Scientist: The target is holo-[acyl-carrier-protein] synthase from Cyberlindnera fabianii: MTVLGIGCDVLKISRIASLVTKHGLGSPFLTRFGHRVLHKSELPTYQQLQDSKDLDGVVRHLSGSWALKEAVYKTLDDSVQEKFRFNEWARGSTSRGRPTILSEIYQQHHPNEEFLASISHDGGILMATVVRQLKKT

The starting binder is: NDEEDEEVELLIALHRLSDHLPRYMRRIFGEPVEDSEEMSEEEREAALLRILRLARRNGVSNKEFNAAANSPKKMERIIDRLSRAQ

Predicted structure:
């Protein structure tokens, strides 16, 4: 098992909460922010949470995705970092609820690599950790 | 619109750069700045705004600065340029 990179990102959840409350649910800003940060597969949940006025849900959805993707960015080689786009990377989860992260474009060019991810939060702080490693043959 | 797109890009750049701010502030302004883990959110924003204002005075647009946030090498060149301008 060969680790190629490790990345960690720490985020104050209140920072995202402040951004969301400043602009308001359903605002053009939050629509553009979502499209910039979230993969297309993450957008239906984001819109549903906004439509239902679930402020905490919107904040958690954005916070988790943002921190996870920043952690991915930190695992990548310099040349890939220069072309990094948040919304190209899809956050998902396993059947047990553990986070997953993948870019179809990245995988096409790096088929021997995989990403392991973990997210935790406590005391208003969210931390995402990502390991980029070679797949087992 | 373009203004909202720029705001989103600046927020991403600010988040990405926040861990480097004490080093940047020292290099550009010579000021003692707390470690990034000790900076308040208000202090982070103030530091970044000060850097952005200096960048604009030295011909670095917000668009150019935001592009450099994705490229550590480009960002280092910008910071070096601002440091020498001081």
């Amino acid at each position: 098992m060969t680790v190629l990179g490790i990345g960690c990102d720490v985020l104050k959840i209140s920072r995202i909460a402040s951004l969301v409350t400043k602009h308001g649910l359903g605002s053009p800003f939050l629509t553009r922010f979502g499209h910039r940060v979230l993969h297309k597969s993450e957008l239906p949940t984001y819109q549903q949470l906004q439509d239902s006025k679930d402020l905490d849900g919107v904040v958690r959805h954005l916070s988790g995705s943002w921190a996870l993707k920043e952690a991915v960015y930190k695992t990548l080689d310099d040349s890939v970092q220069e072309k990094f786009r948040f919304n190209e990377w899809a956050r998902g989860s396993t059947s047990r609820g553990r986070p997953t992260i993948l870019s179809e474009i990245y995988q096409q060019h790096h088929p021997n690599e995989e990403f392991l991810a973990s997210i935790s939060h406590d005391g208003g702080i969210l931390m995402a950790t990502v390991v980029r490693q070679l797949k087992k043959t | 619109n373009d203004e909202e797109d720029e705001e989103v890009e600046l927020l991403i750049a600010l988040h990405r750069l926040s861990d480097h701010l004490p080093r940047y502030m020292r290099r550009i302004f010579g000021e003692p700045v707390e470690d990034s883990e000790e900076m308040s959110e208000e202090e982070r924003e103030a530091a970044l705004l000060r850097i952005l204002r200096l960048a604009r005075r030295n011909g670095v647009s917000n668009k150019e600065f935001n592009a450099a946030a994705n490229s550590p090498k480009k960002m280092e060149r910008i910071i070096d340029r601002l440091s020498r301008a001081q």

All structures and binding effects here are computed, not measured.

The first trial mutates binder helix 1, Ile12 to Trp and His15 to Asp. Ile12 rests against the target's Arg36, Trp66 and Phe86, while His15 hydrogen-bonds to its Asp9 and Arg15 and touches its Trp66 and Glu70. Does this improve complementarity?

Colleague: No, predicted binding worsens greatly, with no reliable placement of the binder. Trp may be too bulky, and Asp may be repelled by the target's Asp9 and Glu70. The start remains the reference.

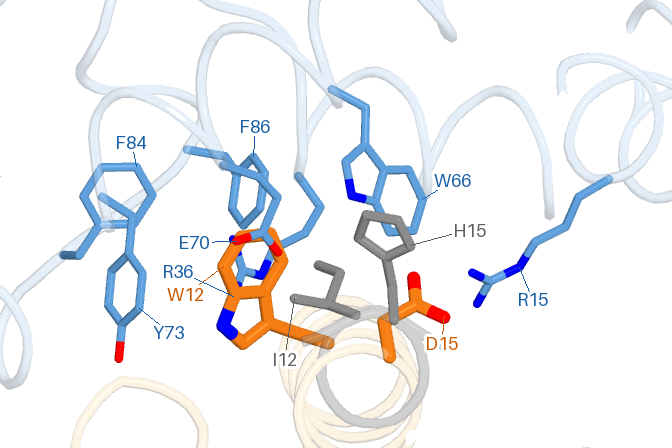
Ile12 to Trp and His15 to Asp, overlaid on the earlier pose, with old side chains gray, new ones orange and target residues, including Arg36, Trp66 and Glu70, blue. Here and below, any dashes link polar atoms that lie close in one sampled model; some don't hold up in repeat predictions, and the text doesn't count them.

Scientist: Binder Glu7 touches target Phe29, and Glu41, in binder helix 2, forms a salt bridge with target Arg15. With Glu7 to Phe and Glu41 to His, is binding tightened or loosened?

Colleague: Loosened, by the look of the prediction. The pose is uncertain, so I can only suspect the loss of acids beside basic target residues.

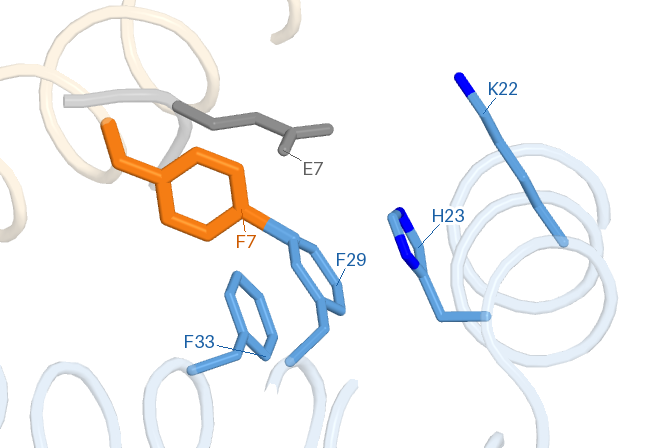
Glu7 to Phe, with target Lys22, His23 and Phe29.

Scientist: Binder Glu4 pairs with target Arg32, and Lys73, in binder helix 4, grazes target Asp78. I'd welcome your opinion on whether Glu4 to Pro with Lys73 to His pushes affinity up or down.

Colleague: Neither direction, the prediction suggests, so the reference stays. Pro4 makes no lasting contact and His73 still grazes target Asp78, so the Glu4 salt bridge seems dispensable.

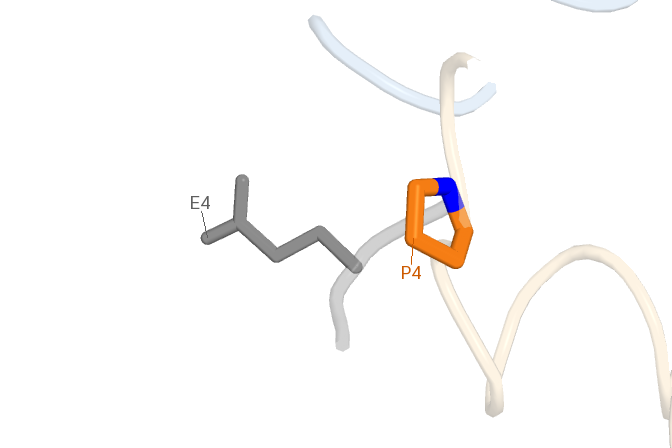
Glu4 to Pro, with the old binder overlaid on the new pose.

Scientist: Binder Asn1 only brushes target Arg32. Does Asn1 to Glu improve the fit when joined by Ile12 to Tyr, beside target Trp66 and Phe86?

Colleague: No, computed binding is much worse, and the pose is unreliable. Another large ring at position 12 is the likelier cause.

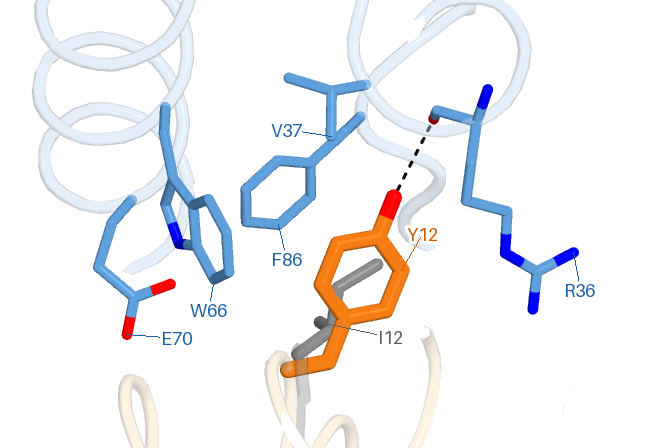
Ile12 to Tyr, with target Arg36, Trp66 and Phe86.

Scientist: At those same sites, do Asn1 to Asp and Ile12 to Tyr tighten or loosen binding?

Colleague: They loosen it greatly in the model, again without a dependable pose. The shared Tyr is suspect, though both trials also add an acid.

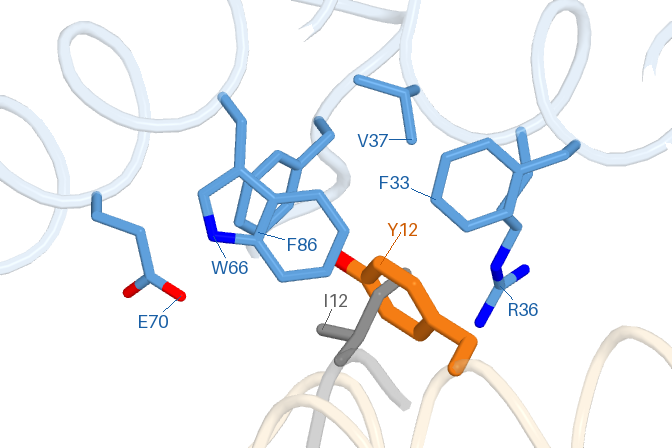
Ile12 to Tyr, with target Phe33, Trp66 and Phe86.

Scientist: Binder Arg16 pairs with target Glu70 and lies against target Tyr73. Would Arg16 to Pro with Ile12 to Val push affinity up or down?

Colleague: Down, as predicted, and the binder's placement is doubtful. Proline removes the charge and probably disrupts helix 1, while Val may underfill its pocket.

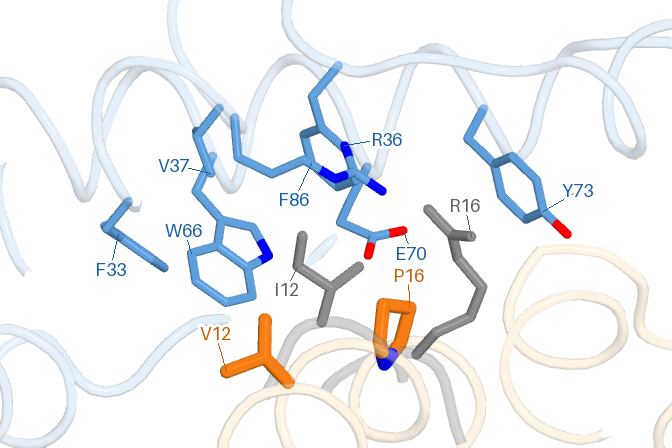
Ile12 to Val and Arg16 to Pro, overlaid on the earlier pose, with target Trp66, Glu70, Tyr73 and Phe86.

Scientist: Binder Val8 meets the target's Phe29, Phe33 and Arg36, and binder Leu11 meets its Leu19 and Phe29. Do Val8 to Ile and Leu11 to Ile improve complementarity?

Colleague: Yes, predicted binding improves greatly, and this becomes the reference. Ile8 adds target Arg32 to its contacts, and Ile11 trades target Phe29 for Trp66. Binder Glu7 and Glu41 gain salt bridges to target Lys22 and Lys12, respectively. Together, the isoleucines probably fill this hydrophobic surface more snugly.

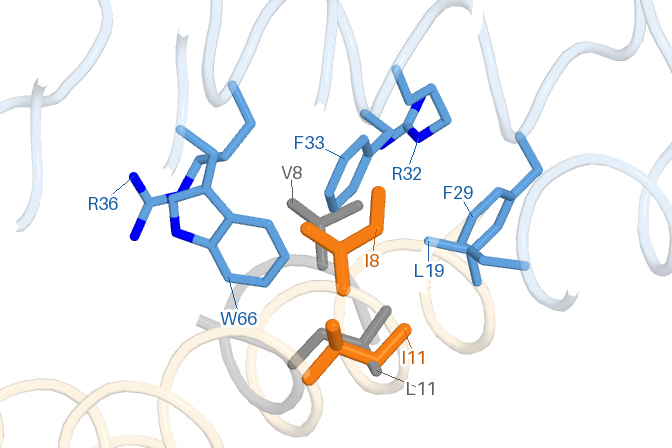
Val8 to Ile and Leu11 to Ile, with target Leu19, Phe29, Phe33 and Trp66.

Scientist: Binder Glu7 now engages the target's Lys22, His23 and Phe29, while binder Asn1 brushes its Arg32. With Asn1 to Asp and Glu7 to Asp, is binding tightened or loosened?

Colleague: Loosened, going by the model. Asp1 has no stable contact, and Asp7 only skims target Phe29. It keeps the charge but appears too short to reach the polar partners.

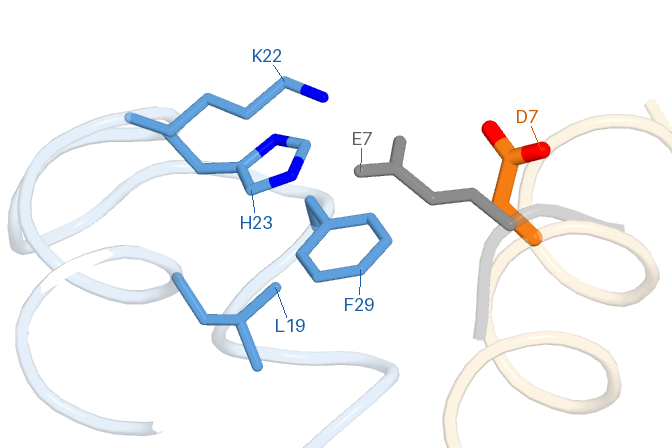
Glu7 to Asp, with target Lys22, His23 and Phe29.

Scientist: Binder Glu4 touches target Phe29 and pairs with target Arg32. What is your view of Glu4 to Lys, with Glu7 to Tyr beside target Lys22?

Colleague: Expected affinity goes down sharply. Lys4 touches target Arg32, and Tyr7 touches target His23 and Phe29, but both salt bridges vanish. A more positive binder probably suits this basic patch poorly.

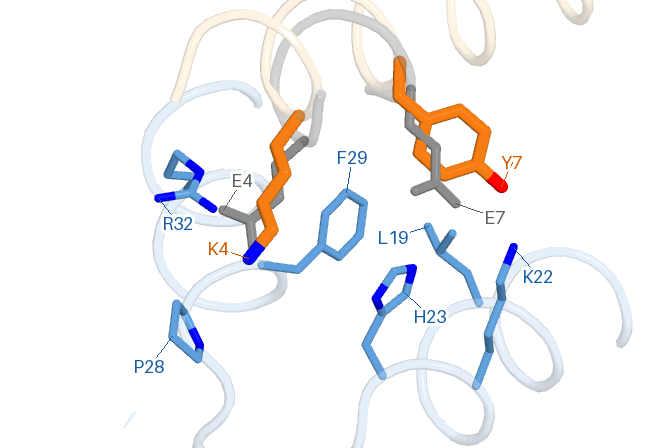
Glu4 to Lys and Glu7 to Tyr, with target Lys22, His23, Phe29 and Arg32.

Scientist: Ser71, in a binder loop, hydrogen-bonds to target Glu82. Does Ser71 to Ala improve the fit, along with Glu7 to Arg at the Lys22 salt bridge?

Colleague: No, modelled binding worsens. Ala71 loses touch with the target, and Arg7 puts a positive charge near target Lys22. Either could be responsible.

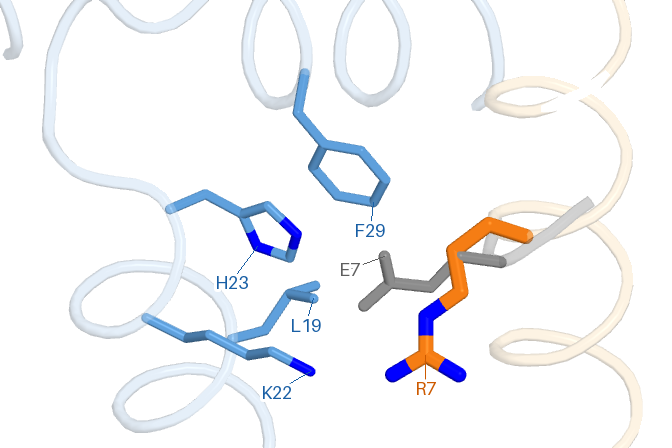
Glu7 to Arg, with target Lys22, His23 and Phe29.

Scientist: Binder Glu4 still lies on the target's Phe29 and Arg32, and binder Ile12 on its Arg36, Trp66 and Phe86. Do Glu4 to Ile and Ile12 to Leu tighten or loosen binding?

Colleague: They tighten it, by the look of the prediction, giving a new reference. Ile4 gives up the salt bridge but adds target Pro28, and Leu12 adds target Phe33. Broader nonpolar packing probably explains the pair's gain.

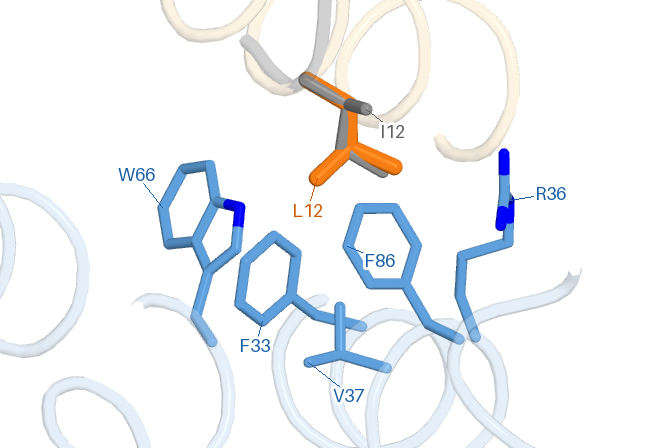
Ile12 to Leu, with target Phe33, Arg36, Trp66 and Phe86.

Scientist: Binder Ile4 covers target Pro28, Phe29 and Arg32, and Glu7 holds target Lys22 and His23. Would Ile4 to Ser with Glu7 to Pro push affinity up or down?

Colleague: Far down, in the prediction, and the binder shifts. Ser4 makes only a hydrogen bond involving backbone with target Arg32, and Pro7 skims target Phe29. Lost contacts and a strained helix may both contribute.

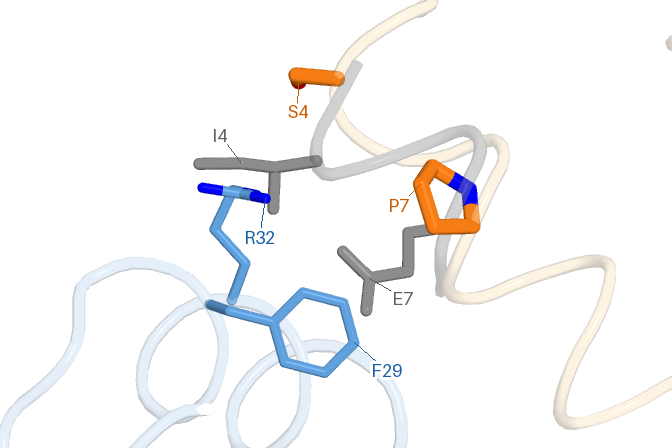
Ile4 to Ser and Glu7 to Pro, with target Phe29 and Arg32 and the old binder overlaid on the new pose.

Scientist: Binder Leu14, in helix 1, grazes target Arg15. Does Leu14 to Phe improve complementarity, together with Ile4 to Phe over target Pro28?

Colleague: No, computed binding is essentially unchanged, and the reference stands. Phe4 keeps the same partners and Phe14 leans on target Arg15. Both sites seem to have room for a ring.

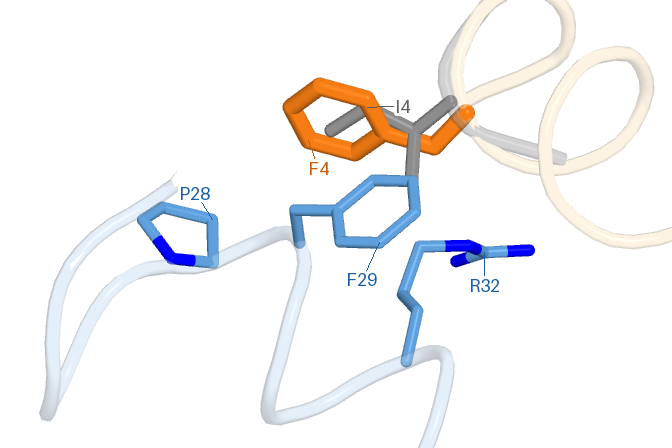
Ile4 to Phe, with target Pro28, Phe29 and Arg32.

Scientist: Binder Leu12 sits among target Phe33, Arg36, Trp66 and Phe86. With Leu12 to Tyr, and Leu14 to Tyr beside target Arg15, is binding tightened or loosened?

Colleague: Greatly loosened, the model suggests. Tyr12 reaches the target's Val37 but loses its Phe33 and Arg36, while Tyr14 rests on its Arg15. Since Phe14 seems tolerated, I suspect crowding at position 12.

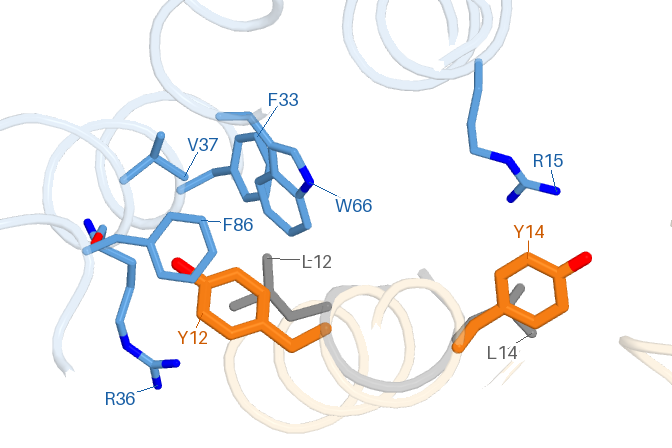
Leu12 to Tyr and Leu14 to Tyr, with target Arg15, Val37, Trp66 and Phe86.

Scientist: Binder Glu7 and Arg16 pair with target Lys22 and Glu70, respectively. Which way do Glu7 to Gln and Arg16 to Ala push affinity?

Colleague: Steeply down, as computed. Gln7 only brushes target Phe29, and Ala16 target Trp66. Binder Asn70 and Ser71 also lose hydrogen bonds. Removing both salt bridges likely loosens the wider interface.

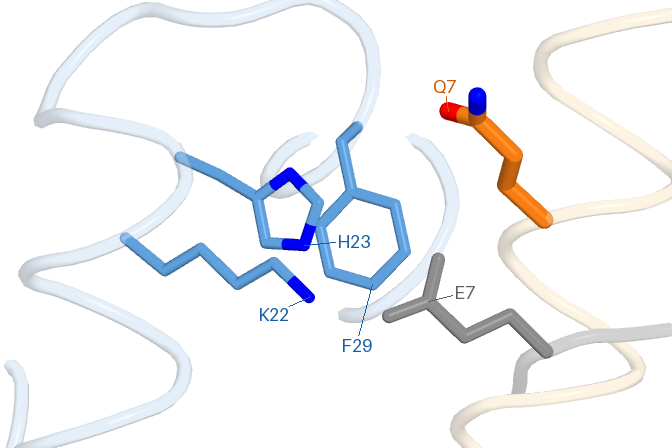
Glu7 to Gln, with target Lys22, His23 and Phe29.

Scientist: Binder His20, in helix 1, and Ile78, in helix 4, make no lasting target contact. Do His20 to Lys and Ile78 to Leu improve the fit?

Colleague: Yes, predicted binding improves, and this becomes the reference. Neither new residue holds on to the target, so the contacts don't explain it.

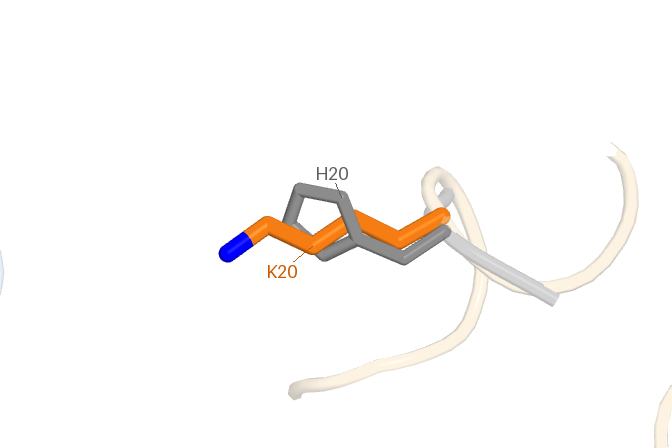
His20 to Lys, with no target residue close enough to draw.

Scientist: Which design is best overall?

Colleague: That last one, predicted to bind far better than the start. It carries Glu4 to Ile, Val8 to Ile, Leu11 to Ile, Ile12 to Leu, His20 to Lys and Ile78 to Leu: NDEIDEEIELILALHRLSDKLPRYMRRIFGEPVEDSEEMSEEEREAALLRILRLARRNGVSNKEFNAAANSPKKMERLIDRLSRAQ

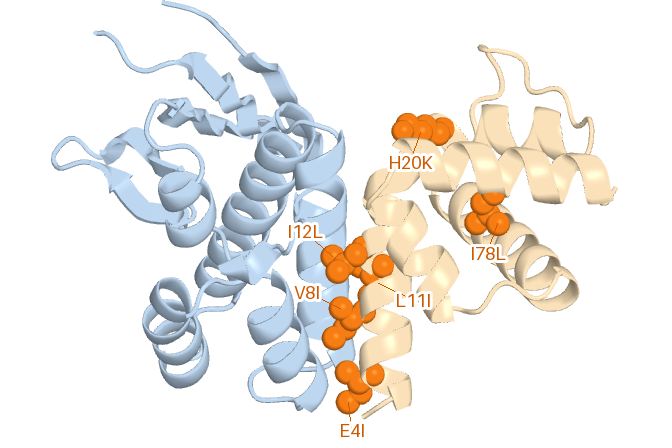
The final complex, with the target pale blue, the binder pale orange and side chains differing from the start as orange spheres.

Scientist: What does this target want from a binder?

Colleague: The predictions favor a nonpolar stripe along helix 1: Ile or Phe at 4, Ile at 8 and 11, and Leu at 12, covering the target's Leu19, Pro28, Phe29, Phe33, Trp66 and Phe86. Around it, they favor keeping binder Glu7 for target Lys22 and His23, His15 for target Asp9 and Arg15, and Arg16 for target Glu70. Binder Asp5 and Glu9 pair with target Arg32 and Arg36, and binder Asn70 and Ser71 add hydrogen bonds.

Every mutation comes paired, so individual credit is inferred. Still, the predictions argue against large rings at 12, proline at 7 or 16, and shortening, neutralizing or reversing the charge of Glu7.